# Minibinder design against uroporphyrinogen-III synthase

The target is uroporphyrinogen-III synthase from Sphingomonadales, possibly a single domain of it, an enzyme of the pathway leading to heme. The site consists mostly of loops, with some helical residues. All structures and binding effects here are computed, and experiments might show something different.

Target sequence: MKPLLILRPQPGADATAARARQRGLETLVCPLFRVAPLDWTPPDPAQFDAVMLTSANAARHAGPDLHNFTHLPCFTVGRATAAGAREAGFTDIHTGEADIAALIPTVAHSGRQRILHFQGRDVRPYDSGSLTITSVPVYESREDIDAPALSRALAEQPVILLHSPRAAACLAGLVPATQRSACTLVAISPATLAAAGTGWGRSGTAPAPSDAAMLAIALQMCQ

Starting binder, 63 residues: MKTDKEFEDAIEEIFEQLGDVAEEMSFEDFKAVASDILNSDPDAAEFLRQNGEKLPFYERYVR

Backbone model:
């Protein structure tokens, strides 16, 4: 019986593993990604009128230097981000619309001009309008791969679950073409399978976009 | 002829079927996965490409 290799970030990886074990499958868990803090240098808080947050991850992962700014008004794109800001110590929180384009006029109408935006590494262009926005990346969704564990898992010639195009592309970069034919892929979609490239042994896509549908195919392929 | 509501409902069904997996992927990855599933309805796939950021569940995606 071939083991099932699970690459999802936690806690989803353990959830999939538990469902697989309930069906009698052996599982190997090697997540490819984790949300991780970035190193950053705090600017002078006196240079800013307000903070803007577009993800709860910024508040969760910015680290202790975020406390230098918690006295400032904080504008957030939604309720989940507002909850994260509150947990981080902000006390004057303005919960706005769900996107940054709608938030910009709200901040401008408040009379604040000099804005500090704590964000993820992946900067999306946006129109700052009349505001002067300083952007500081404080977190990323990082590749965080235990290479020895992944290498040992691949040596078992597993059935590999691919839950996203990003995971498939990452796997393709890690597994040389000469090693692919021993492994079977089960992808959540054709676009996910395509992102893994060629040279794999068997492959299939789930007939429905669910973990359960992927596991049903994987059960057949592990035999 | 399908309405905007009918397109939104079809796309939300895919989001619900994905469950916690949908929230682990980027919105661009969700659009790629969902477009494959909507392949038999190219108007729904086009609606998603043009209007995806307007859907109620968009705010759940990691940015």
């Amino acid at each position: 019986m071939k083991p099932l290799l699970i690459l999802r970030p936690q806690p989803g990886a353990d959830a999939t593993a538990a469902r697989a074990r309930q069906r009698g499958l052996e599982t190997l868990v090697c997540p490819l990604f984790r949300v991780a803090p970035l190193d950053w240098t705090p600017p002078d808080p006196a240079q800013f009128d307000a903070v803007m947050l577009t993800s709860a991850n910024a508040a969760r992962h910015a680290g202790p230097d975020l406390h230098n700014f918690t006295h400032l008004p904080c504008f957030t794109v939604g309720r989940a981000t507002a909850a994260g800001a509150r947990e981080a110590g902000f006390t004057d929180i303005h919960t706005g619309e769900a996107d940054i384009a709608a938030l910009i006029p709200t901040v401008a109408h408040s009379g604040r001009q000099r804005i500090l935006h704590f964000q993820g590494r992946d900067v999306r262009p946006y129109d700052s309008g009349s505001l002067t926005i300083t952007s500081v990346p404080v977190y990323e969704s990082r590749e965080d791969i235990d290479a020895p564990a992944l290498s040992r898992a691949l040596a078992e010639q597993p059935v590999i679950l691919l839950h996203s195009p990003r995971a498939a592309a990452c796997l393709a970069g890690l597994v040389p073409a000469t090693q692919r034919s021993a492994c079977t892929l089960v992808a959540i979609s054709p676009a996910t399978l395509a992102a893994a490239g060629t040279g794999w042994g068997r492959s299939g896509t789930a007939p429905a976009p669910s973990d359960a549908a992927m596991l049903a195919i994987a059960l057949q392929m592990c035999q | 002829m399908k309405t905007d509501k009918e397109f939104e409902d079809a796309i939300e069904e895919i989001f619900e079927q994905l469950g916690d997996v949908a929230e682990e992927m980027s919105f661009e990855d969700f659009k790629a996965v969902a477009s494959d599933i909507l392949n038999s309805d190219p108007d729904a796939a086009e609606f998603l490409r043009q209007n995806g950021e307007k859907l109620p569940f968009y705010e759940r995606y990691v940015r």

Each variant is compared with the parent, the best design up to that point. Substituted residues are always the binder's, and the partners they touch are the target's.

## 1. E23->D/E24->D/I37->F

In helix 1, E23 has no stable partner, while E24 forms a salt bridge with target R8 and rests on P9. I37, in helix 2, lies against P209. Computed binding goes up sharply, and this variant becomes the parent.

In a shifted pose, D23 hydrogen-bonds to S55, D24 keeps the glutamate's contacts, and F37 covers A208 as well as P209. The added hydrogen bond and broader nonpolar surface may both help.

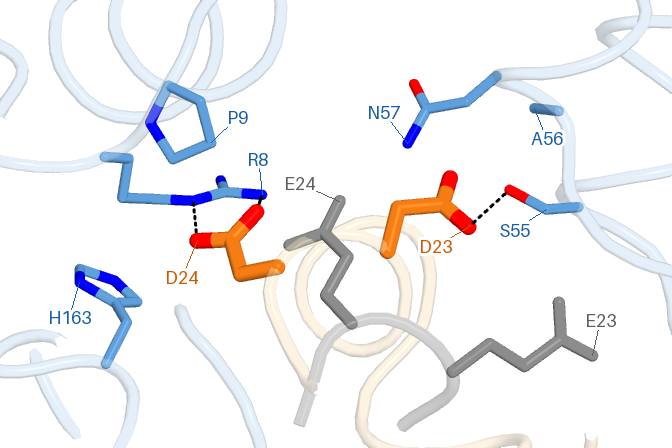
E24->D and E23->D near target R8, P9 and S55, with old side chains gray, new ones orange and target residues blue. Dashes in these pictures mark polar contacts in a single prediction; some don't hold up in repeat predictions, and the text doesn't count them.

## 2. L18->Y/R60->P/Y61->M

L18, in helix 1, touches target I188 and P209. In helix 4, R60 pairs with D99 and Y61 lies on A98 and D99. The variant badly underperforms in silico.

Y18 keeps P209 but loses I188, P60 has no lasting contact, and M61 makes a backbone hydrogen bond to Y139 instead. Proline removes the salt bridge and may also distort the helix.

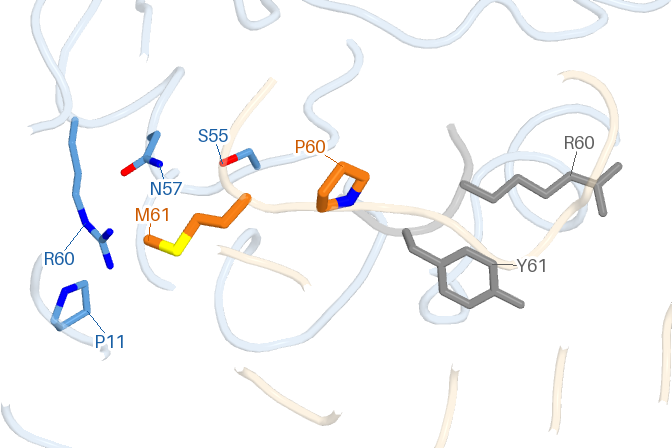
Y61->M and R60->P, with target P11, S55 and N57.

## 3. V21->Q/D36->S/R63->L

V21, in helix 1, meets target H163 and D211. D36, in helix 2, lies along S189, P190 and A191, hydrogen-bonding to S189 and the A191 backbone. Terminal R63 only grazes the target. The modelled interaction gets weaker.

Q21 gains a hydrogen bond to H163 and L63 reaches S141, but S36 loses S189. Serine may be too short to replace aspartate here.

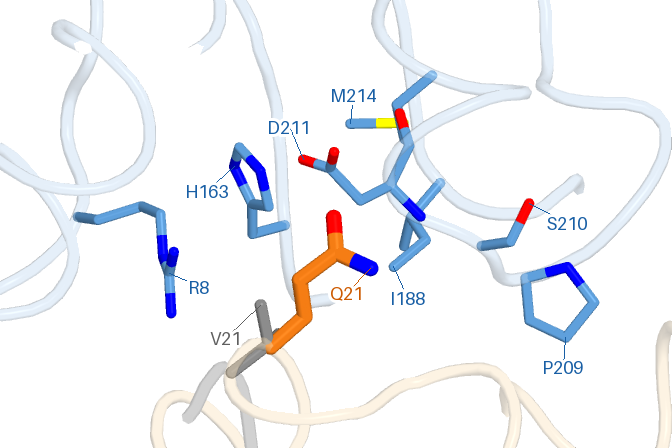
V21->Q among target H163, I188 and D211.

## 4. F27->A/D36->Q/R63->K

F27, in helix 2, leans on target R124, D36 holds the S189–A191 stretch, and R63 is peripheral. The combination is predicted to be strongly deleterious.

The binder cannot be placed reliably, so its new contacts are unknown. Losing the ring at 27 or the carboxylate at 36 could be responsible.

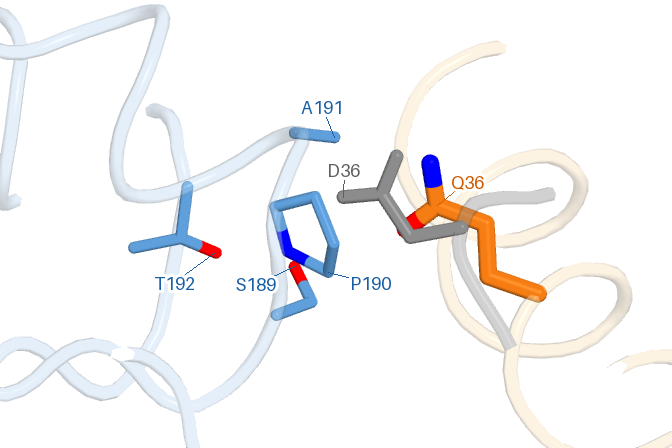
D36->Q beside target S189, P190 and A191.

## 5. I14->V/A32->N/D36->M

I14, in helix 1, contacts target P209. In helix 2, A32 brushes P165 and A191, and D36 hydrogen-bonds to S189 and A191. Computed binding drops steeply.

V14 and N32 change little, whereas M36 retains only P190. The likely cost is the loss of aspartate's hydrogen bonds, which methionine cannot replace.

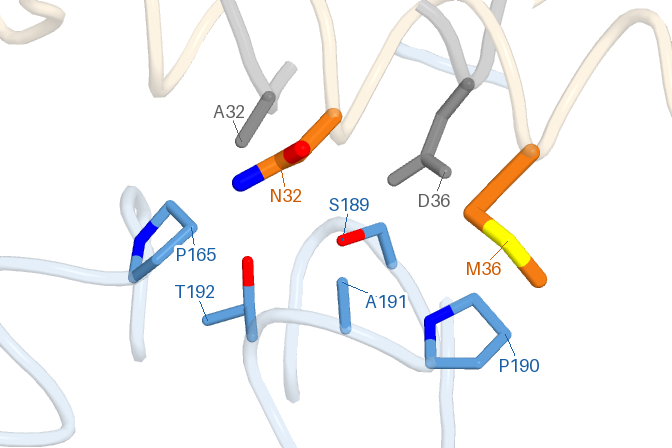
D36->M and A32->N near target P165, S189 and A191.

## 6. M25->Y/D36->S/R60->F

Loop residue M25 skims target H163 and S164, D36 bonds to S189 and A191, and R60 pairs with D99. These substitutions are predicted to impair binding.

The pose moves, and Y25 settles against H163, S164 and P165, with a hydrogen bond to the H163 backbone. However, S36 keeps only P190 and F60 gives up the salt bridge, which probably outweighs that gain.

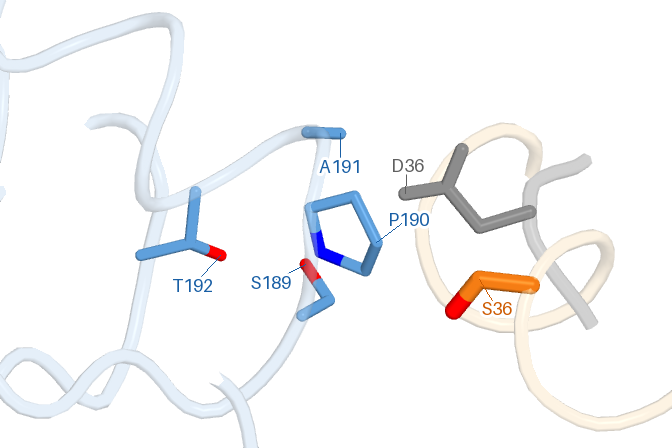
D36->S next to target S189, P190 and A191.

## 7. E16->H/D20->N/F27->V

In helix 1, E16 forms a salt bridge with target R79, and D20 does so with R8 and R19. F27 rests on R124. The modelled interaction becomes much weaker.

The binder shifts, leaving H16 without a steady partner and N20 and V27 hardly touching R8 and R124. Removing two acids that face arginines is a plausible cause.

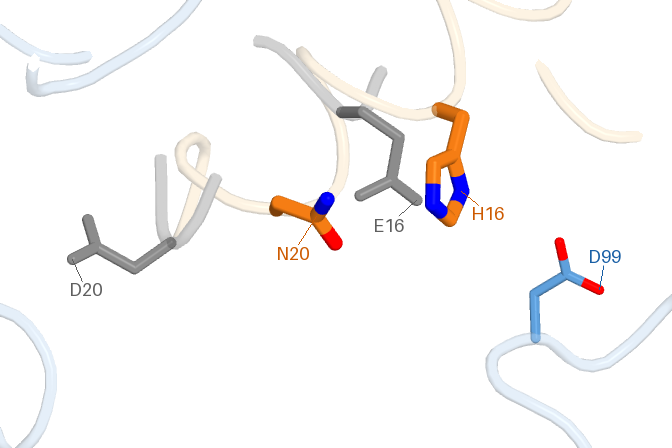
D20->N and E16->H, with target D99.

## 8. V21->F/F27->P/S40->A

V21 touches target H163 and D211, F27 touches R124, and S40, in helix 2, has no regular partner. This variant outperforms the parent in silico and replaces it.

With the pose adjusted, F21 spans R8, H163, I188, S210 and D211. P27 stays on R124 and A40 remains free. The ring probably fills space that valine leaves open, though its effect is not isolated. The gain comes despite binder D20 losing its salt bridge to R8.

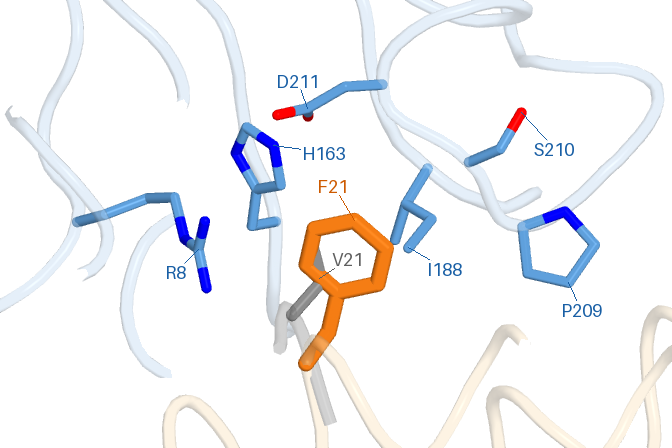
V21->F surrounded by target R8, H163, I188, S210 and D211.

## 9. M25->H/F37->W/F57->L

M25 now lies on target S164, and F37 sits among I188, S189 and P207–P209. F57, in helix 4, covers A101, A102 and P105. Computed binding falls far below the parent's.

No trustworthy pose emerges. Tryptophan may be too large for the space around 37, but the other substitutions could also contribute.

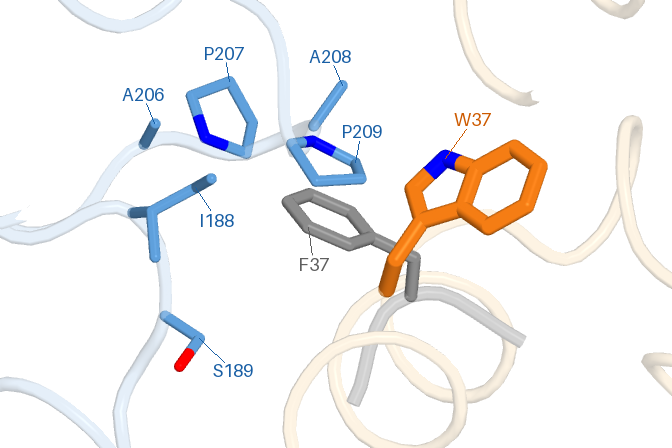
F37->W by target I188, S189 and P207–P209.

## 10. F15->Q/D29->E/F37->Y

F15, in helix 1, grazes target A98. D29, in helix 2, touches P165 and hydrogen-bonds to the R166 backbone. F37 lies between I188 and P209. A large loss of binding is predicted.

Q15 contacts A98 and E29 keeps the aspartate's interactions. Y37 hydrogen-bonds to the backbone of I188, A206 and A208, but no longer packs against I188 or S189. Burying a hydroxyl may cost more than those bonds return, and binder D24 also loses its backbone bonds to S164 and R166.

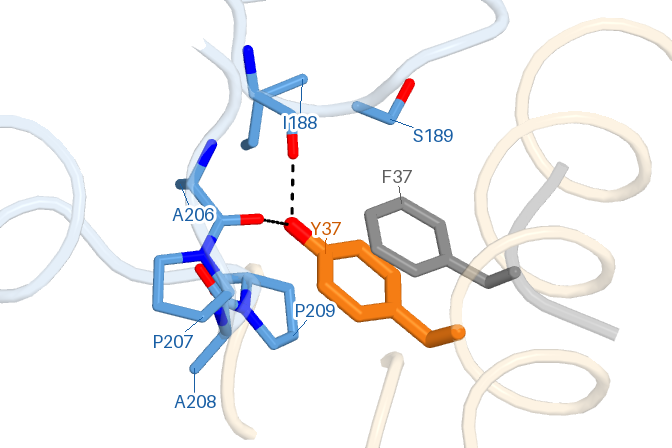
F37->Y with target I188, A206 and A208.

## 11. F21->K/M25->L/V33->T

F21 fills the space by target H163 and I188, M25 touches S164, and V33, in helix 2, rests on P165 and S189. In silico, the variant underperforms by a wide margin.

Its position on the target is uncertain. Lysine would put a positive charge near R8, and threonine would make a nonpolar contact more polar; either could hurt.

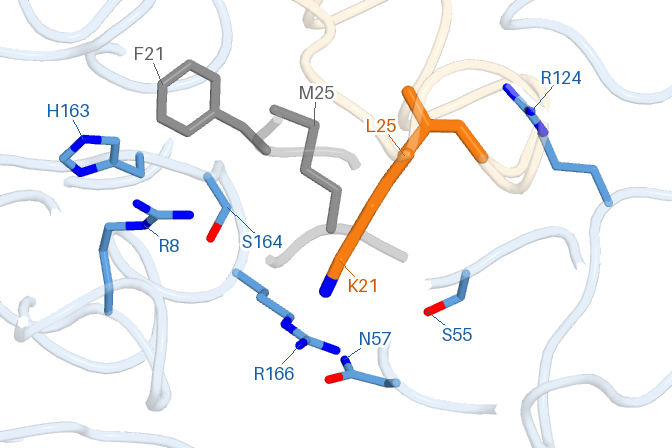
F21->K and M25->L near target R8, H163 and S164.

## 12. A32->Y/F57->L/R60->W

A32 scarcely reaches target A191, F57 covers A101, A102 and P105, and R60 pairs with D99. The set is predicted to impair binding severely.

Y32 adds nothing, while L57 grazes R124 and W60 lies against it. Binder Y58 and Y61 also lose hydrogen bonds to target E97 and D99, suggesting that helix 4 has let go of this acidic loop.

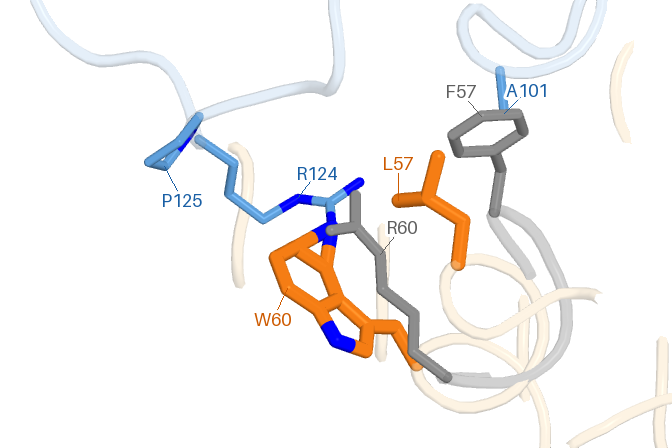
F57->L and R60->W with target A101, R124 and P125.

## 13. D20->E/A32->R/V33->M

D20 makes a backbone hydrogen bond to target R8, A32 is just within reach of A191, and V33 contacts P165 and S189. The modelled interaction weakens greatly.

E20 pairs with R19 but approaches the negatively charged D211. R32 packs against A191 and M33 adds I188, yet binder D36 loses its hydrogen bond to S189. Repulsion and crowding are both possible causes.

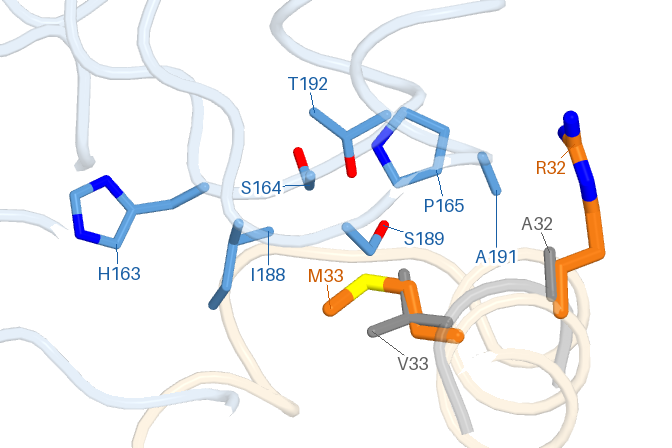
V33->M and A32->R near target P165, I188 and A191.

## 14. D23->P/F30->A/Y58->T

D23 hydrogen-bonds to target S55 and N57, and Y58, in helix 4, to E97. F30, in helix 2, has no consistent target contact. Computed binding goes down heavily.

The prediction gives no dependable pose. Proline cannot make the aspartate's bonds, and removing F30 may destabilize the binder's own fold.

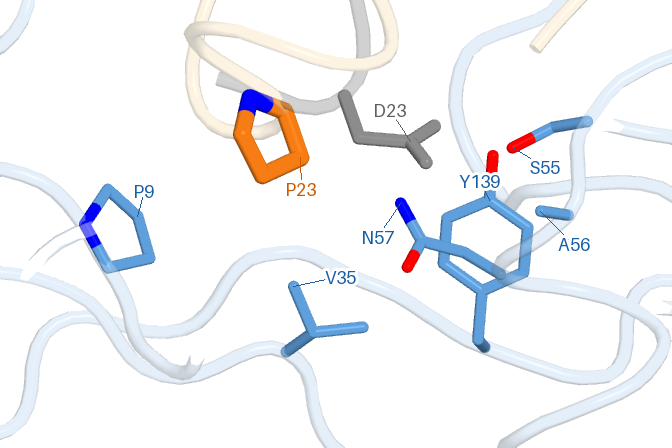
D23->P beside target S55, A56 and N57.

## 15. G52->P/F57->Q/E59->S

Loop residue G52 and helix 4 residue E59 have no stable partners, while F57 lies on target A101, A102 and P105. The substitutions are predicted to be beneficial and are carried forward.

Q57 keeps A102 and adds a hydrogen bond to E97, which may explain the gain. P52 and S59 still make no steady contact, though proline might stiffen the loop.

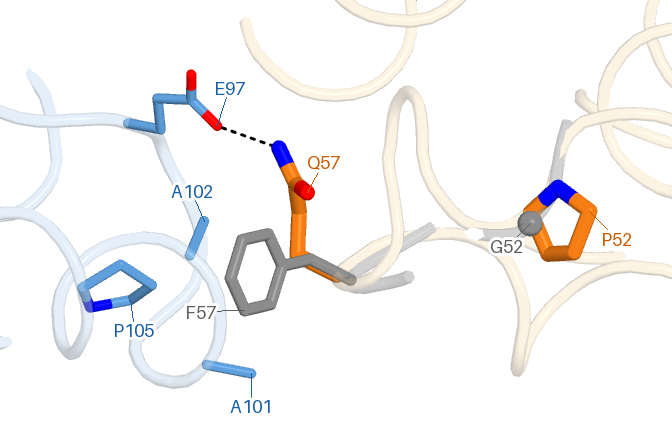
F57->Q and G52->P with target E97, A101, A102 and P105.

## 16. E16->V/A32->K/D36->N

E16 pairs with target R79, A32 brushes A191, and D36 hydrogen-bonds to S189 and A191. Here the modelled interaction gets far weaker.

In the altered pose, V16 only skims A80, N36 only skims A208, and K32 has no steady partner. Losing the two carboxylates and their contacts is the likely reason.

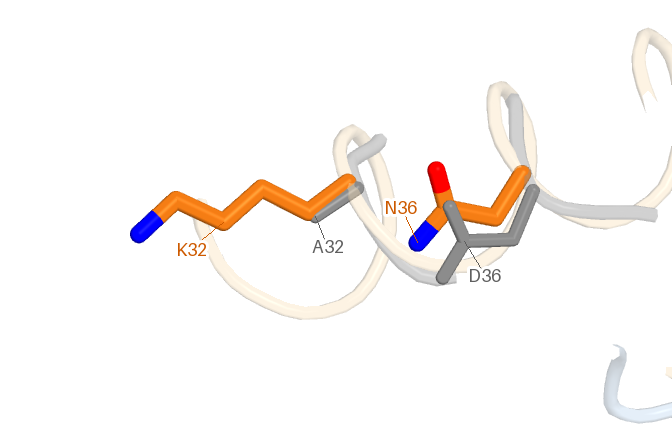
D36->N and A32->K, with no target residue close enough to be drawn.

## What the predictions favor

The best design is variant 15, which also carries the substitutions of variants 1 and 8. Its interface is modelled with confidence, and its predicted binding is much stronger than that of the starting design.

Final binder: MKTDKEFEDAIEEIFEQLGDFADDMSPEDFKAVASDFLNADPDAAEFLRQNPEKLPQYSRYVR

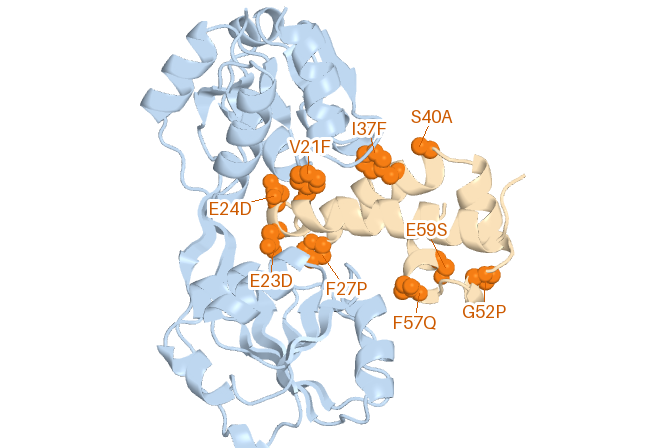
The final complex, with the target pale blue, the binder pale orange and side chains that differ from the start as orange spheres.

Because substitutions come in groups, preferences at single positions are inferences. The predictions favor phenylalanine at binder positions 21 and 37, against target H163, I188 and the P207–D211 stretch, supported by nonpolar L18 and V33. Around this core they favor acids: binder E16 for target R79, D23 for S55, D24 for R8, and D36 for S189 and the A191 backbone. In helix 4, the hydrogen-bond donors Q57 and Y58 suit target E97.

Every variant that replaces binder D36 or R60 underperforms in silico, although R60 ends up near the like-charged target R124 and its role is unclear. The predictions also argue against tryptophan or tyrosine at 37, lysine at 21, proline at 23, and removing the acid at 16.